# Substitutions in a minibinder directed at 6-carboxy-5,6,7,8-tetrahydropterin synthase

The target is 6-carboxy-5,6,7,8-tetrahydropterin synthase, a bacterial enzyme.

Target sequence: MPWLLKIVDSFGAAHFLRNYRGKCENLHGHNWRVELEVFGDKLDKTGLVLDFKLLKRILKEVLDRLDHRLINEIEPFDKINPSSENIARFIFEEVAGKLPEGVKVHSVTVWESDSACAKYFQE

The binder is a 69-residue minibinder with this starting sequence: RRFSREEILEVYDEFHREYRENPPERGNQEFEPPEGLSLREQLGFILFLIDYSRPGDRDSFDRFMRDFQ

The site on the target comprises strand residues Ser10 to Ala14, His28 to Arg33 and Trp111 to Ser113, helical residues Lys23, Cys24 and Glu73, and loop residues Leu27, Asp67 to Leu70 and Asp114.

All structures and binding effects described here come from computational prediction rather than measurement. Each step alters the template, meaning the best design so far, and is judged against it. The first template is the starting design, for which no reliable bound structure is predicted.

## 1. Substitution F31H

The model indicates that F31H leaves the interface about as strong as before. The new histidine, in a binder loop, forms a main-chain hydrogen bond with target Gly29, rests against target Gly29 and His30, and hydrogen-bonds to target Asn31. The original phenylalanine's contacts are too uncertain for comparison, and the template is retained.

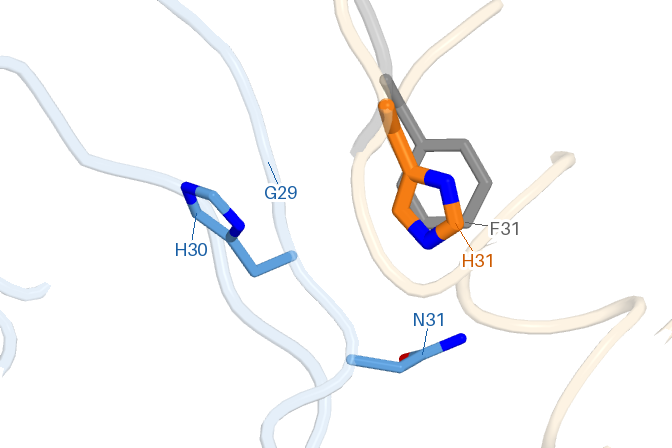
Close-up of F31H, with the old side chain in gray, the new one in orange and target Gly29, His30 and Asn31 in blue. In every panel, a dashed line is a polar contact in that particular model; the description keeps to bonds found in a majority of the models.

## 2. Substitutions L39I and F64Y

In silico, affinity with L39I and F64Y is on par with the template's. Both changes are conservative, moving a side-chain branch in binder helix 2 and adding a ring hydroxyl in helix 3. Neither residue can be placed reliably against the target, and neither change is kept.

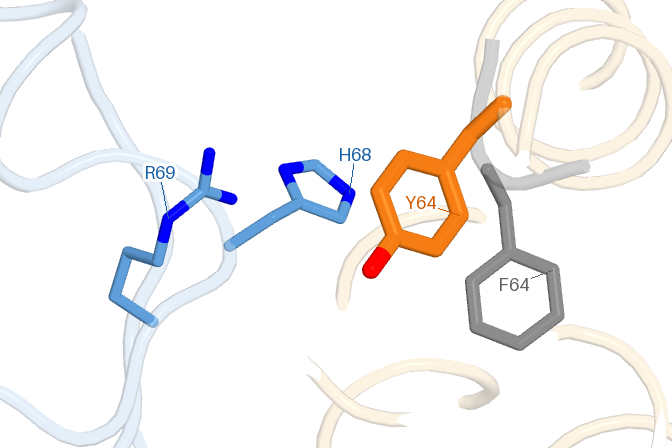
F64Y beside target His68 and Arg69, with the old binder superimposed on the new pose.

## 3. Substitution I50Q

Predicted binding with I50Q worsens. Glutamine replaces a branched hydrocarbon in binder helix 2 with a polar amide, which is generally costlier to bury. No dependable contacts are available to test that explanation, and isoleucine stays.

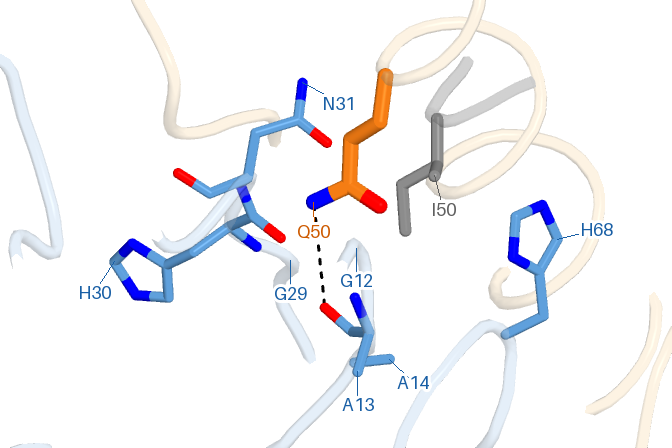
I50Q with target Gly12 to Ala14, Gly29 to Asn31 and His68.

## 4. Substitutions E32Y and S60D

Computed affinity after E32Y and S60D stands roughly level with that of the template. The binder loop exchanges an acid for an aromatic ring, while helix 3 gains an acid. The binding geometry remains unsettled, and the pair is not adopted.

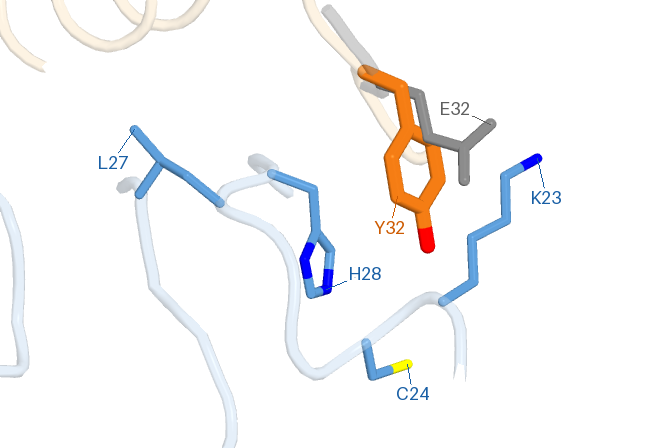
E32Y with target Lys23, Cys24, Leu27 and His28.

## 5. Substitutions R1H and I46M

The variant carrying R1H and I46M, set against the template, is predicted to be a weaker binder. Histidine reduces the positive charge at the binder's N-terminus, and methionine brings a more flexible side chain to helix 2. Without a trustworthy complex the loss is unexplained, and both are dropped.

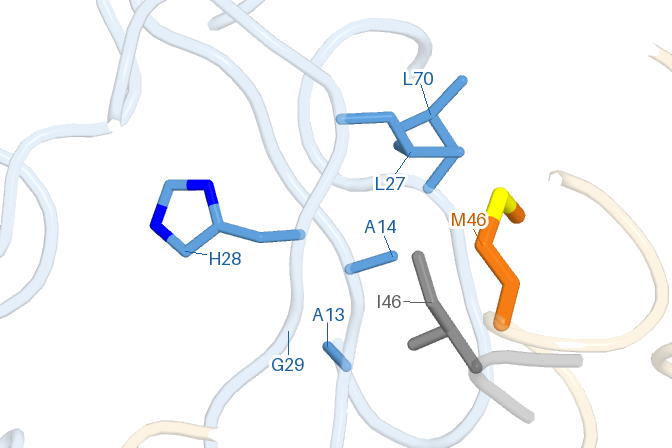
I46M with target Ala13, Ala14, Leu27 to Gly29 and Leu70.

## 6. Substitutions I50L and D67L

According to the model, I50L with D67L weakens the interface. The first reshapes a hydrophobic side chain in binder helix 2, and the second removes a negative charge from helix 3. Their contacts are unresolved and their effects inseparable, and the template stands.

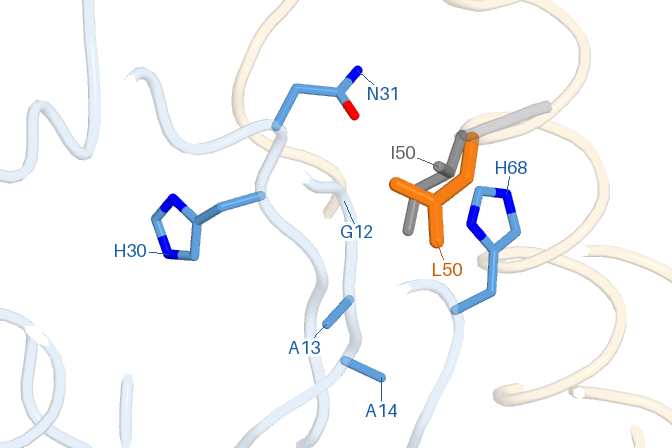
I50L with target Gly12 to Ala14, His30, Asn31 and His68.

## 7. Substitutions F31N and I46N

In silico, affinity with F31N and I46N declines relative to the template. Hydrophobic residues in the binder loop and helix 2 both become small amides. Loss of nonpolar surface is a plausible cause, although no reliable structure supports it, and the pair is discarded.

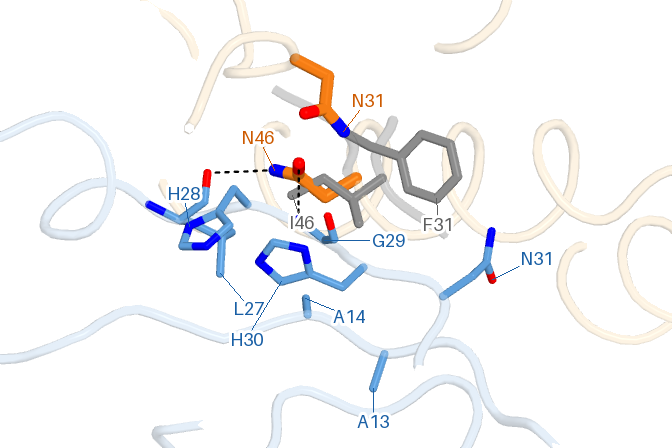
I46N and F31N with target Ala13, Ala14 and Leu27 to Asn31.

## 8. Substitutions E32Y and L49M

Modelled binding with E32Y and L49M improves, and this variant becomes the template. The complex is now well defined: binder Tyr32 lies against target Lys23, Cys24 and His28, while Met49 in binder helix 2 only grazes target Asn31. An aromatic ring plausibly suits the lysine's methylene groups and the histidine ring. However, E32Y brings no gain alongside S60D in step 4, so tyrosine alone cannot be credited.

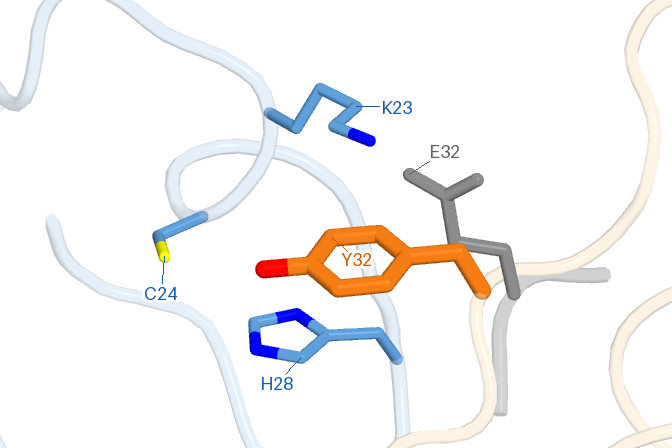
E32Y with target Lys23, Cys24 and His28.

## 9. Substitutions F31L and R54M

Predicted affinity after F31L and R54M stands far below that of the template, which is retained. In the template, binder Phe31 covers target Gly29 to Asn31. Binder Arg54, also in a loop, forms salt bridges with target Asp9 and Asp67, hydrogen-bonds to target Ser10 and touches target Phe11. The variant no longer has a clear bound position. Leucine lacks the flat ring and methionine the charge, so either loss could be responsible.

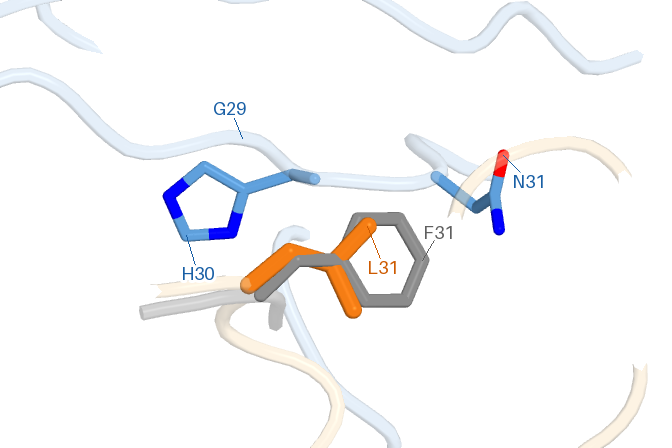
F31L with target Gly29, His30 and Asn31.

## 10. Substitutions E30N and I50Y

Compared with the template, the variant with E30N and I50Y is expected to bind more weakly. In the binder loop, Asn30 keeps the glutamate's contact with target His30 but loses target Ser113. Binder Tyr50, like isoleucine, meets target Gly12, Ala13 and His68, and adds hydrogen bonds to the target backbone at Ala13 and Ala14. Meanwhile binder Asp51 loses its hydrogen bond to target His68. The new bonds apparently fail to offset the costs, and neither substitution is kept.

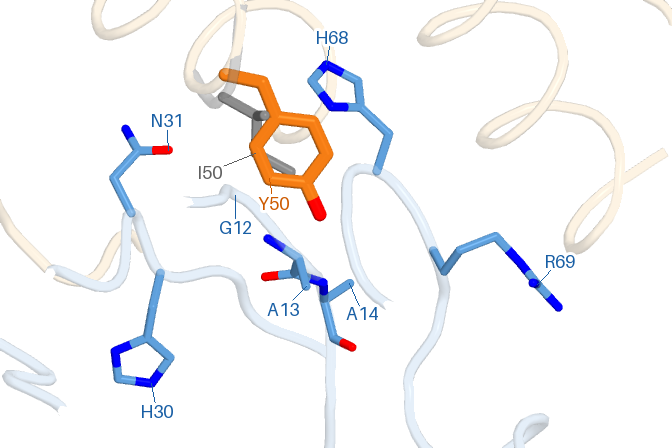
I50Y with target Gly12 to Ala14, His30, Asn31, His68 and Arg69.

## 11. Substitutions Y32E and L43V

The model indicates that Y32E with L43V strengthens the interface, and both enter the template. The restored binder Glu32 keeps only target Lys23 of the tyrosine's partners, and Val43 in binder helix 2 scarcely reaches target Leu27, against which leucine rests. Elsewhere, binder Phe64 gains contact with target Ala14 and Arg69, while binder Gln29 loses hydrogen bonds to the backbone of target Asn31 and Asp114, and binder Glu30 leaves target Ser113. Helix 3 may be seated better, but the contacts do not clearly explain the gain.

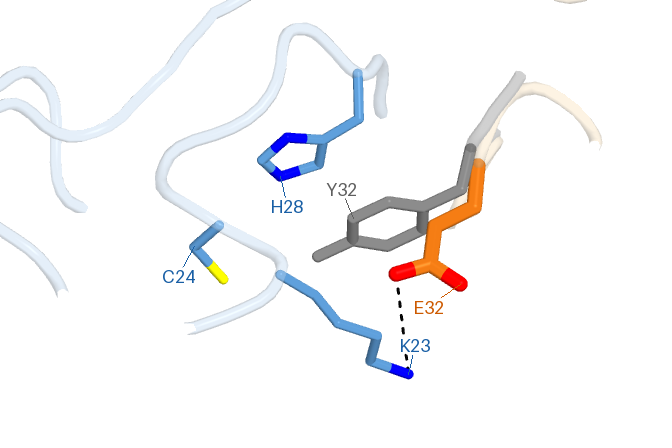
Y32E with target Lys23, Cys24 and His28.

## 12. Substitution M65I

In silico, the M65I variant's affinity improves over the template's, and the substitution is carried forward. Neither side chain at this position in binder helix 3 touches the target consistently, and binder Phe31 loses its contact with target Asn31. The interface thus offers no explanation, although an effect on the binder's internal packing is possible.

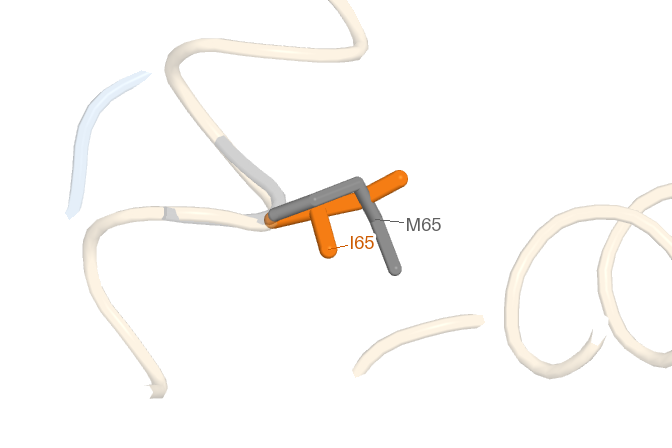
M65I, with no target residue near enough to be shown.

## 13. Substitutions D51P and F61Y

Predicted binding with D51P and F61Y worsens sharply, and both are rejected. In the template, Asp51 of binder helix 2 brushes target His68 and Phe61 of binder helix 3 leans on it, whereas the variant cannot be placed with confidence. Proline lacks an amide hydrogen and may distort its helix, though the added tyrosine hydroxyl could also contribute.

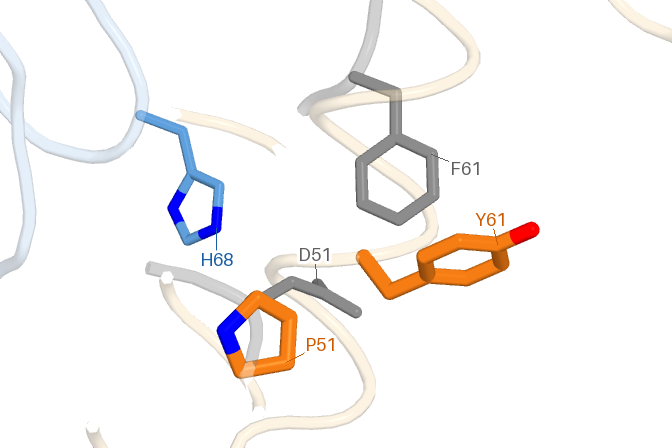
D51P and F61Y with target His68.

## 14. Substitutions F31R and P33K

Computed affinity after F31R and P33K stands far below that of the template, which is unchanged. Beforehand, binder Phe31 pairs its backbone with target Gly29 and lies over target Gly29 and His30, while binder Pro33 meets target His28. Neither replacement holds a lasting contact, and the binder shifts. Its Gln29, Glu30 and Ile46 lose interactions with target Asn31, His30 and Ala14, respectively. Flexible, charged side chains seem poor substitutes for this pair of rings.

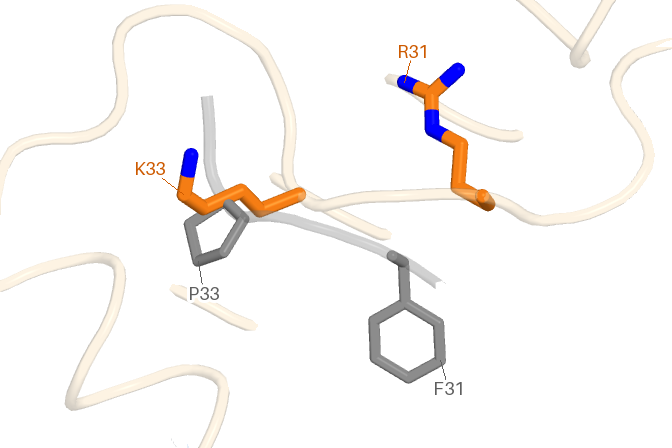
F31R and P33K, with the old binder superimposed on the new pose and no target residue near enough to be shown.

## 15. Substitutions E30R and F64N

The variant with E30R and F64N is predicted to be a much weaker binder than the template and is set aside. Binder Arg30 stays against target His30 and adds a salt bridge to target Glu25 and a hydrogen bond to target His28. Binder Asn64, however, gives up the phenylalanine's packing against target Ala14, His68 and Arg69. Binder Leu47 replaces Ile50 against target His68, binder Gln29 loses its backbone pairing with target Asn31, and binder Arg54 its packing against target Ser10. Lost aromatic packing may outweigh the new polar bonds, but neither substitution is tested alone.

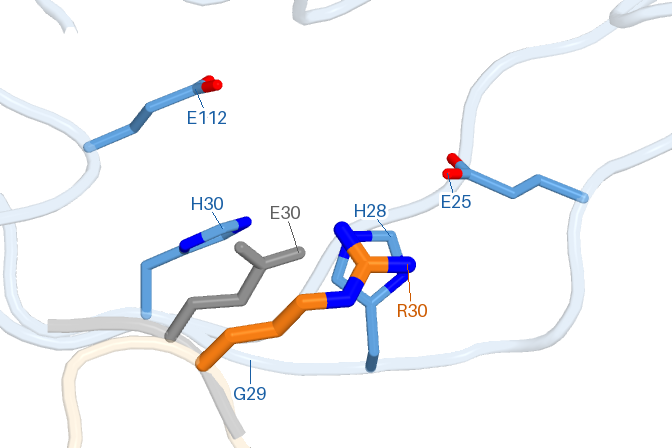
E30R with target Glu25, His28 to His30 and Glu112.

## 16. Substitutions E32W and I50L

In the model, E32W with I50L strengthens the interface, and both are adopted. Binder Trp32 spans target Lys23, Cys24 and His28, where glutamate reaches only the lysine. Binder Leu50 keeps target Gly12 and His68 but leaves Ala13. Binder Gln29 gains hydrogen bonds to the backbone of target Asn31, Trp111 and Asp114, while binder Arg54 and Asp67 lose packing against target Ser10 and Glu73, respectively. The broad indole ring may help, but its share cannot be separated from that of leucine.

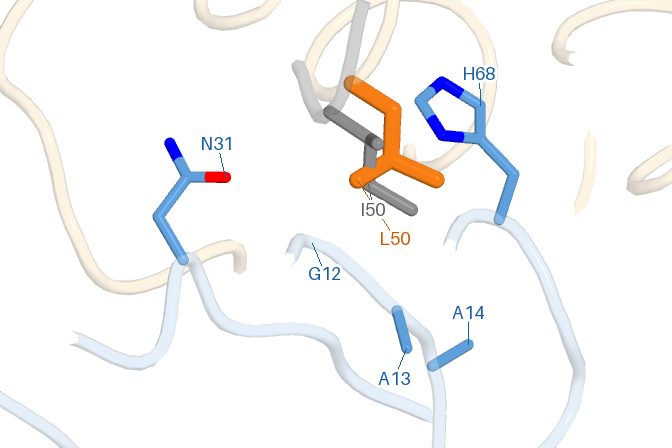
I50L with target Gly12 to Ala14, Asn31 and His68.

## The resulting design and the target's preferences

The best design overall is that of step 16, which differs from the start by E32W, L43V, L49M, I50L and M65I. It has a confidently modelled interface and is predicted to bind far better than the starting design.

Final sequence: RRFSREEILEVYDEFHREYRENPPERGNQEFWPPEGLSLREQVGFILFMLDYSRPGDRDSFDRFIRDFQ

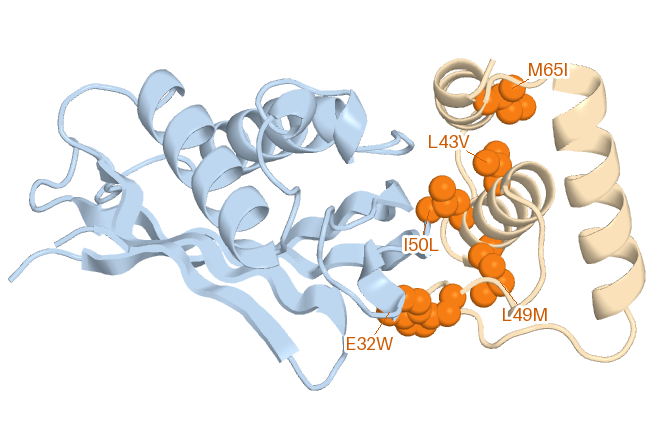
The whole final complex, with the target in pale blue, the binder in pale orange and side chains that differ from the start as orange spheres.

The predictions favor a binder loop that runs along the target strand, with binder Gln29 and Phe31 making main-chain hydrogen bonds to target Asn31 and Gly29, and binder Pro33 resting on target Leu27 and His28. Binder position 31 appears to prefer an aromatic ring, since histidine is tolerated whereas pairs introducing leucine, asparagine or arginine all lose. Tryptophan at binder position 32 fits target Lys23, Cys24 and His28, although step 11 suggests that a ring there is not essential.

On the binder helices, the favored side chains are hydrophobic: Ile46 against target Ala14, Leu27 and His28, leucine or isoleucine at position 50 against target Gly12 and His68, Phe64 against target Ala14 and His68, and Phe68 against target Leu27 and Leu70. Complementary charges complete the interface, with binder Arg54 and Arg63 bridging to target Asp67, and binder Asp67 to target Arg69.

With the caveat that most evidence comes from paired substitutions, the predictions disfavor polar amides at binder positions 31, 46, 50 and 64, loss of charge at 54 or 67, positive charges at 31 and 33, and proline in helix 2. Added hydrogen bonds or salt bridges bring no predicted gain in the variants that also give up existing packing without a larger nonpolar contact to replace it.